# A nanobody against the sheet and helix of a HicB-like antitoxin

The surface covered by this nanobody combined β-strands, their adjoining loops and a helix, with exposed aromatic side chains among several acidic ones. It belonged to a HicB-like antitoxin domain-containing protein from Enterobacterales. All structures and binding effects described here were computed, and none was measured.

Target sequence: MRYPVFVFMTKSGTYDGYFVDAIGCFFAGDTFDEALRDAELSFKQYMEVLAEDGGHTPAPSDEAACIDDPRLAQDNGVLAFVEIVHQA

Starting nanobody: QVQLQESGGGLVQAGGSLRLSCAASGTFTHDYVQGWYRQAPGKQREWVAGISRDDRPYYADFVKGRFTISRDNAKNTVFLQMNSLKPEDTAVYYCNRRITRSGGGSFPWGKGTQVTVSS

Here is the predicted structure of the unmutated complex.
Amino acid sequence: MRYPVFVFMTKSGTYDGYFVDAIGCFFAGDTFDEALRDAELSFKQYMEVLAEDGGHTPAPSDEAACIDDPRLAQDNGVLAFVEIVHQA
Amino acid sequence: QVQLQESGGGLVQAGGSLRLSCAASGTFTHDYVQGWYRQAPGKQREWVAGISRDDRPYYADFVKGRFTISRDNAKNTVFLQMNSLKPEDTAVYYCNRRITRSGGGSFPWGKGTQVTVSS
Repeated sequence: MRYPVFVFMTKSGTYDGYFVDAIGCFFAGDTFDEALRDAELSFKQYMEVLAEDGGHTPAPSDEAACIDDPRLAQDNGVLAFVEIVHQA
Repeated sequence: QVQLQESGGGLVQAGGSLRLSCAASGTFTHDYVQGWYRQAPGKQREWVAGISRDDRPYYADFVKGRFTISRDNAKNTVFLQMNSLKPEDTAVYYCNRRITRSGGGSFPWGKGTQVTVSS
């Protein structure tokens, strides 16, 4: 499934981001591409904790819902998508 | 490697305040993110607050301005100032600091610190 993320440049010129649908699931990287790779790892770890606690993986929001999110413009961020493979 | 220790929990009356600390020791690697989570009995662990490498704070909606996350710029310590506490804030609070890097880092969850808010 494809999950929307917001990615933005930090003051030091690296990249931070978070998942729109996984509250508190942050990621980072020295480059944009490294940040997106870290996002997959971060989401996997987030979901492992959630599953351990008896929770369910959140459903992804669509692009239309994300475009209007004020956080995207506020942080001068970029909307991107991360492919997450789920186990049934 | 990073080692985390949460402290500052305790028993407090509703409307009171507590300040939680998350101290880290060991070698920092590149770019990590930091946050606070909590788990009440019989509930899932839920995110409370986070702070970016850029010192930008993020909060869960239920916080509603009552908590402030901060970082001491001279240390490996993150704080959560909790004001206007309510009985529903009763939980074990965990600090989580994630090492970001190709190849991934472990998430060292601490033992947590108990916060109990009496009515």

Numbering runs sequentially along each chain, without an antibody scheme. Each candidate was built on the best design so far, the baseline, and compared with it.

## The loops across sheet and helix

With the binder carrying V33I+S52N, its affinity was predicted to rise. In CDR1, Ile33 rested on target Phe26, as valine had. In CDR2, Ser52 had only grazed target Asp16, whereas the longer Asn52 hydrogen-bonded to it, although binder Arg53 lost its salt bridge to that aspartate. The new bond was a plausible source of the gain, but neither edit was tested alone. Both entered the baseline.

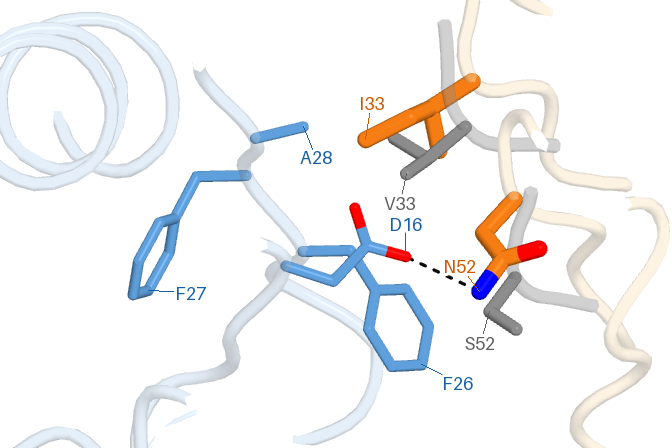
V33I+S52N near target Asp16 and Phe26, with old side chains in gray, new ones in orange and target residues in blue. The close-ups each come from a single predicted structure, whose polar contacts are dashed; the text follows the consensus of the predictions, so the two can differ.

The candidate R98I+R101E was computed to be unfavorable for binding. These CDR3 arginines had formed salt bridges with target Asp38 and Asp30, respectively. Ile98 settled against target Phe26 instead, while Glu101 found no lasting partner, perhaps repelled by the acidic surface. The baseline stayed as it was.

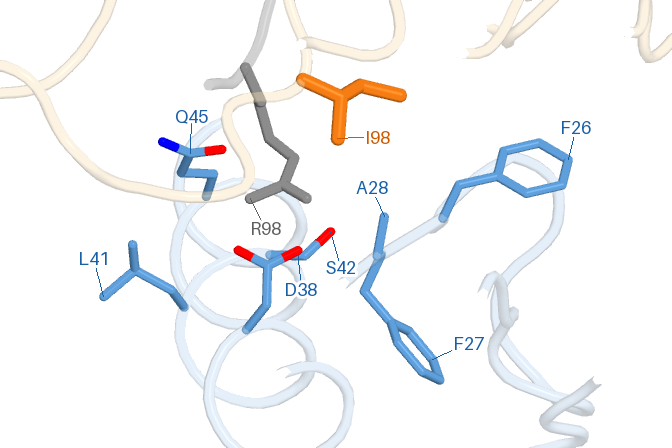
R98I with target Phe26, Asp38 and Ser42.

As for D54S+Y58L, the binder was expected to bind worse. Asp54 had hydrogen-bonded to target Thr10 and Ser12 and leaned on Lys11, contacts that the shorter serine largely gave up. Leu58 still met target Phe26 but exchanged Phe8 for Tyr18. Either change could have been costly, and neither was kept.

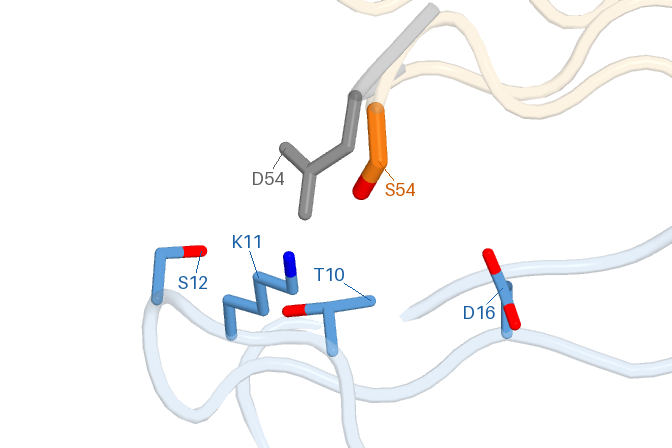
D54S beside target Thr10, Lys11 and Ser12.

## CDR3 along the helix

Once R101I was made, the modelled interaction strengthened. The salt bridge to target Asp30 gave way to packing against Arg37, Asp38 and Leu41 on the target helix, with a hydrogen bond from the binder's backbone to Asp38. Binder Arg53 also regained target Asp16. A nonpolar side chain lying along the helix apparently offered more than the ion pair had, and Ile101 was carried forward.

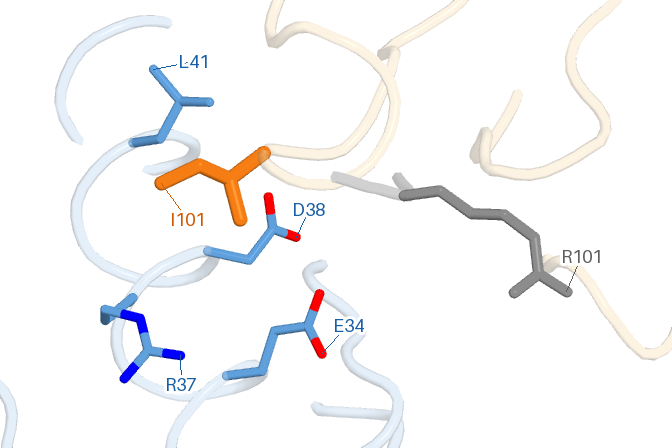
R101I with target Arg37, Asp38 and Leu41, the old binder laid onto the new pose.

Given T100I, the binder's predicted affinity fell sharply. Thr100 had packed against target Asp38, but isoleucine only brushed it and Ala28. Farther away, binder Arg45 lost its salt bridge to target Glu52, while hydrogen bonds appeared elsewhere. A purely nonpolar group may have been ill suited beside the carboxylate, though the contacts hardly explained so large a drop. Threonine stayed.

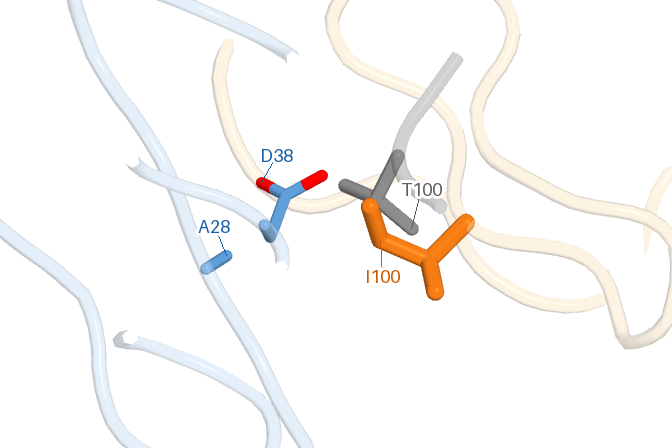
T100I near target Ala28 and Asp38.

For R98M+I99S+T100Q, the computed effect on binding was favorable, and the pose shifted. Met98 gave up arginine's salt bridge to target Asp38, lying on Phe26 and bonding to Ser42 through its backbone. Ser99 met target Phe27, whereas isoleucine had scarcely reached Leu41. Gln100 packed on target Leu41 and hydrogen-bonded to Gln45 and, through its backbone, Asp38.

Binder Tyr32 now engaged target Ala28, Gly29 and Asp30, while binder Arg53 let go of target Thr14 and Asp16. The gain seemed to come from reseating the loops and could not be assigned to one edit. All three joined the baseline.

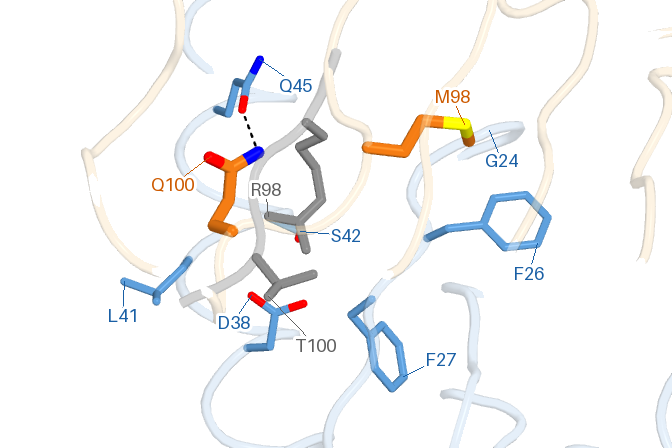
R98M and T100Q among target Phe26, Asp38, Leu41, Ser42 and Gln45.

In the case of S99K+I101V, the binder was predicted to bind far worse. Lys99 formed a salt bridge with target Asp38 in place of serine's contact with Phe27. Val101, one carbon smaller than isoleucine, lost its hold on Asp38, and binder Tyr32 came off target Gly29 and Asp30. The new ion pair evidently did not compensate, and both edits were dropped.

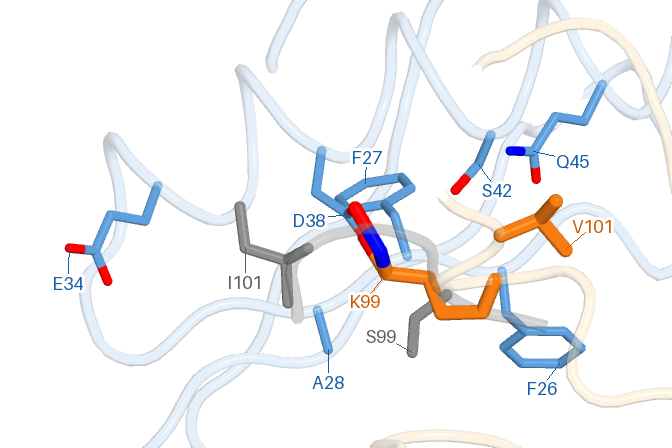
S99K+I101V with target Phe27, Glu34 and Asp38.

After S99Y, the modelled interaction weakened. Tyrosine lost serine's packing on target Phe27 and merely skimmed Phe26, Asp38, Ser42 and Gln45. In CDR1, Tyr32 and Ile33 also lost some packing. The ring was probably too bulky for the seated loop, and Ser99 remained.

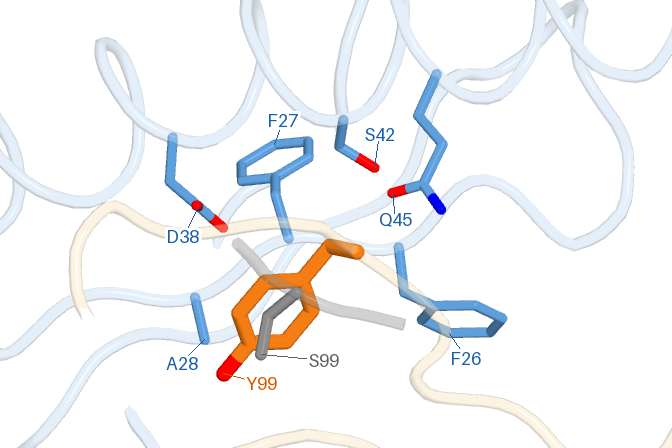
S99Y near target Phe26, Phe27, Asp38 and Gln45.

When the binder carried I33N+S99V, its expected affinity fell steeply. No reliable pose emerged, so new contacts could not be read. Ile33 had covered target Phe26 and Ala28, a patch that a polar amide would presumably suit poorly, and valine added branching where serine had met Phe27. Neither edit was retained.

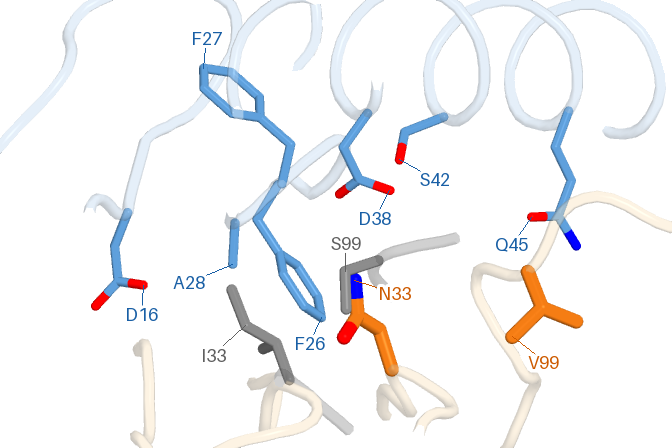
I33N+S99V with target Phe26, Phe27 and Ala28.

## CDR2 at the sheet and its adjoining loop

The edit R53Q was computed to be unfavorable. Arg53 had only just reached target Asp30, and glutamine made similarly faint contact with Thr14. The clearer change was indirect, as binder Tyr32 left target Ala28, Gly29 and Asp30. Positive charge may have helped near this acidic surface, but the local contacts did not settle that. Arginine was kept.

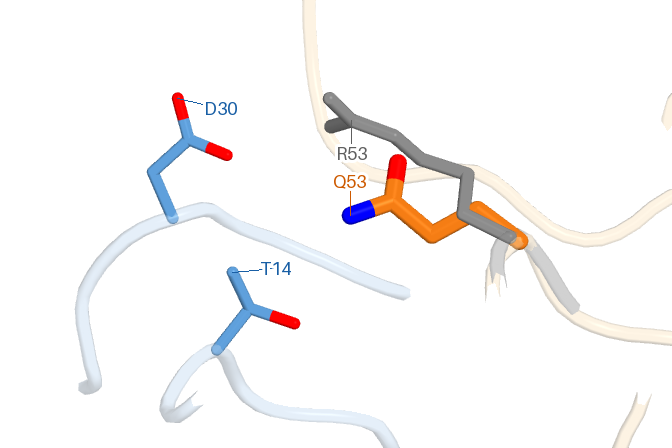
R53Q near target Thr14 and Asp30.

As for N52Y+D54E, the binder ended up with far worse predicted binding. Tyr52 traded asparagine's hydrogen bond to target Asp16 for packing on Phe8, Asp16 and Phe26 and a bond to the Gly17 backbone. Glu54 kept bonds to target Lys11 and Ser12 but lost Thr10, and binder Tyr32 again came away. The larger side chains may have displaced the loops, and the baseline stood.

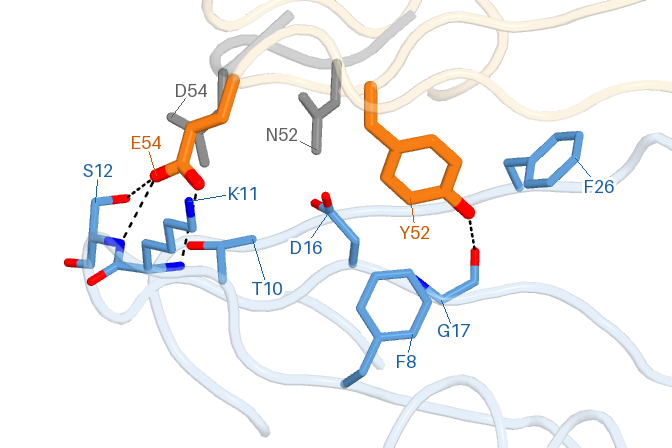
N52Y+D54E with target Phe8, Thr10, Ser12, Asp16 and Phe26.

Once D54G+Y58F+I101T was introduced, the computed interaction was severely undermined, with no dependable pose. Glycine removed the carboxylate that had held target Thr10, Lys11 and Ser12. Phenylalanine lacked the hydroxyl through which Tyr58 presumably bonded to target Asp16, and threonine offered the helix less nonpolar surface than isoleucine. These costs could not be separated, and the set was discarded.

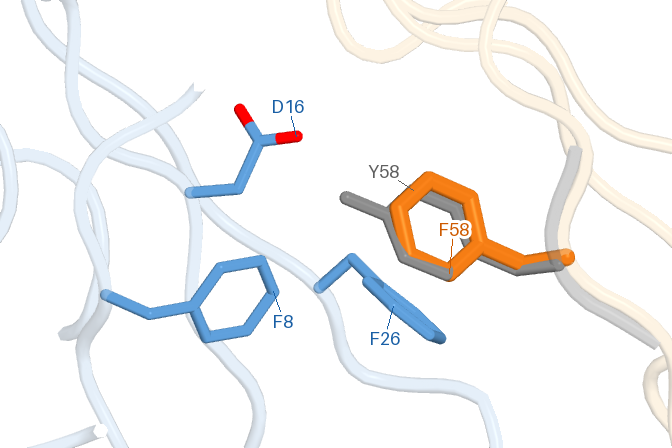
Y58F with target Phe8, Asp16 and Phe26, the variant laid onto the earlier design's pose.

With N52K+S99Q+Q100W in the binder, affinity was predicted to drop greatly, and again the complex could not be placed with confidence. The original side chains had bonded to target Asp16, packed on Phe27 and bonded to Gln45, respectively. Each replacement was larger, so crowding was a reasonable guess. None was carried forward.

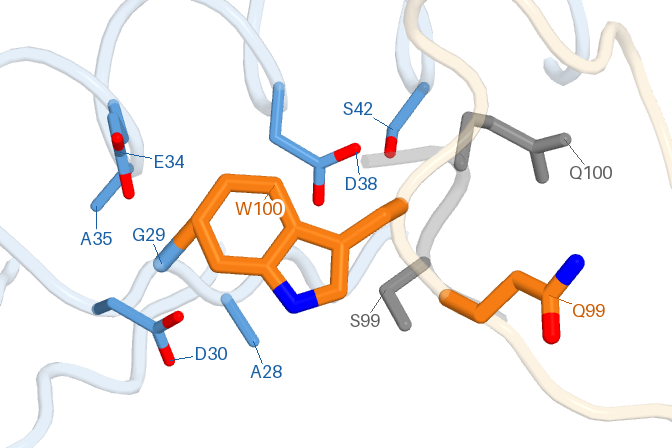
S99Q and Q100W near target Ala28, Asp30, Glu34 and Asp38.

The candidate D54N was computed to be strongly unfavorable and yielded no trustworthy pose. Asparagine nearly matches aspartate in shape, but it is neutral and replaces an accepting oxygen with a donor group. The hydroxyls of target Thr10 and Ser12 and the backbone of Lys11 and Ser12 therefore seemed to need a carboxylate. Asp54 stayed.

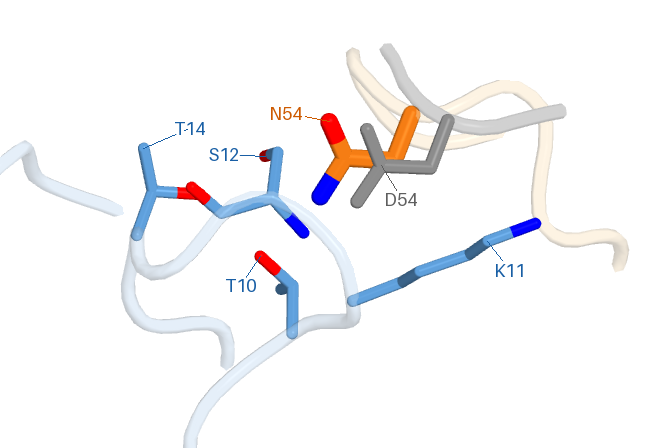
D54N beside target Thr10, Lys11 and Ser12, the variant laid onto the earlier design's pose.

## The CDR2 and CDR3 contact patches

Turning to N52I+Q100R+I101V, the binder was expected to bind much worse. Ile52 packed on target Phe8, Asp16 and Phe26 but could not reproduce asparagine's hydrogen bond. Arg100 lay against target Asp38 and Leu41 without a salt bridge or glutamine's hydrogen bonds, and Val101 again had no stable contact. Binder Tyr32 also lost target Gly29 and Asp30. Packing apparently could not replace the polar contacts, and the baseline was unchanged.

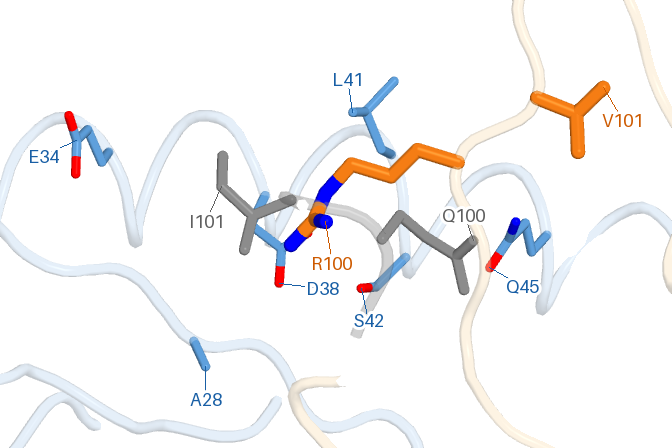
Q100R and I101V with target Asp38, Leu41 and Gln45.

After R53E+D54Y, the predicted interaction was greatly weakened, leaving no credible pose. Glutamate put negative charge where Arg53 had approached target Asp30, and tyrosine replaced the carboxylate bonded to target Thr10, Lys11 and Ser12. Judging from D54N, losing the aspartate might have been enough by itself. Both edits were set aside.

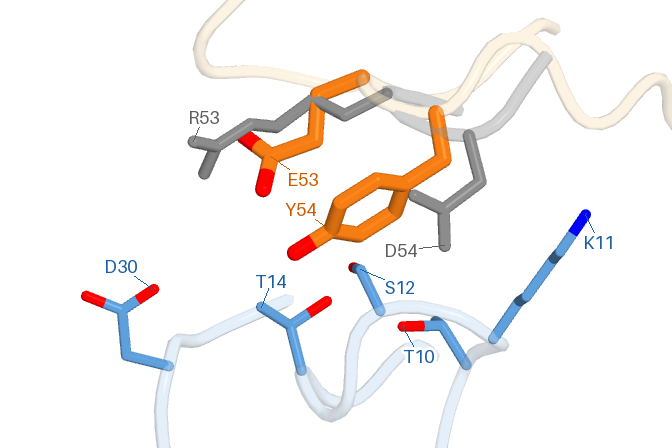
R53E+D54Y near target Thr10, Ser12 and Asp30, the variant laid onto the earlier design's pose.

Carrying M98K+Q100L+I101E, the binder suffered a large fall in computed affinity, and its pose shifted. Lys98 formed a salt bridge with target Asp38 but gave up methionine's packing on Phe26. Leu100 moved to target Ala28, abandoning glutamine's contacts with the helix, and Glu101 once more found no steady partner. Losing that grip on the helix probably outweighed the ion pair, and the edits were not kept.

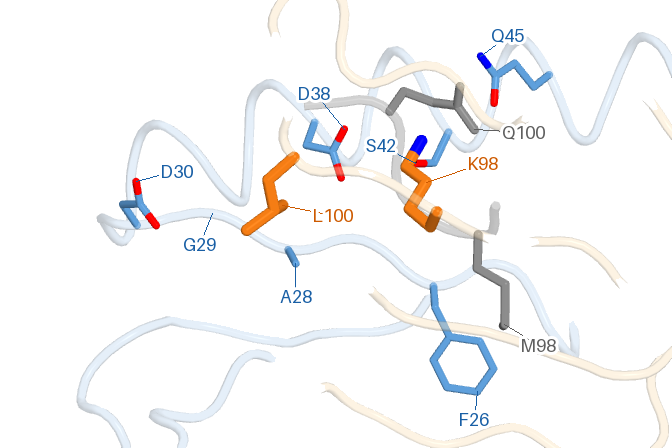
M98K and Q100L with target Phe26, Ala28, Asp38 and Ser42.

## The whole interface

The best design carried V33I+S52N+R98M+I99S+T100Q+R101I. It had a confidently modelled interface and was predicted to bind far better than the starting nanobody.

Final nanobody: QVQLQESGGGLVQAGGSLRLSCAASGTFTHDYIQGWYRQAPGKQREWVAGINRDDRPYYADFVKGRFTISRDNAKNTVFLQMNSLKPEDTAVYYCNRMSQISGGGSFPWGKGTQVTVSS

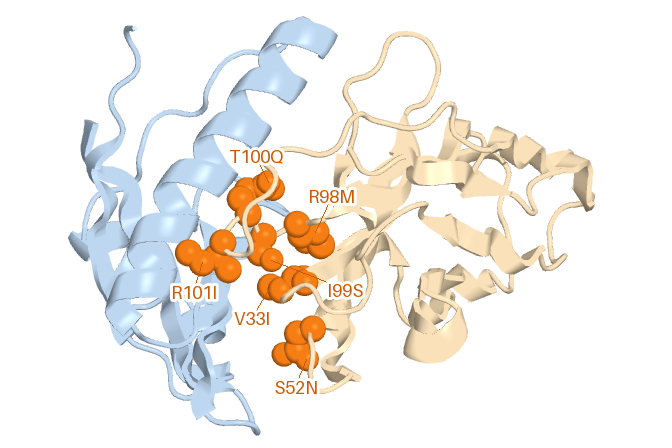
The final complex, with the target in pale blue, the binder in pale orange and side chains that differ from the start as orange spheres.

On the sheet, the predictions favored nonpolar and aromatic cover for target Phe26, supplied by binder Ile33, Trp47, Tyr58 and Met98, with Asn52 and Tyr58 bonding to target Asp16. The target loop from Thr10 to Ser12 favored aspartate at binder position 54, where even asparagine was predicted to be very costly. Arginine was preferred to glutamine at 53.

In CDR3, they favored a small serine at 99, glutamine at 100 to bond with target Gln45, and isoleucine at 101 against the helix. Several of these preferences rested on combined edits. The unedited framework held the helix's far end, with binder Arg45 pairing with target Glu52 and Asp53, and binder Trp109 lying on target Val49.

The predictions argued against bulk at 52 and 99, purely nonpolar side chains at 100, glutamate or valine at 101, and changes that pulled binder Tyr32 off target Ala28 to Asp30. Acidic as this target was, they favored packing and backbone hydrogen bonds at its Asp38 over salt bridges from CDR3.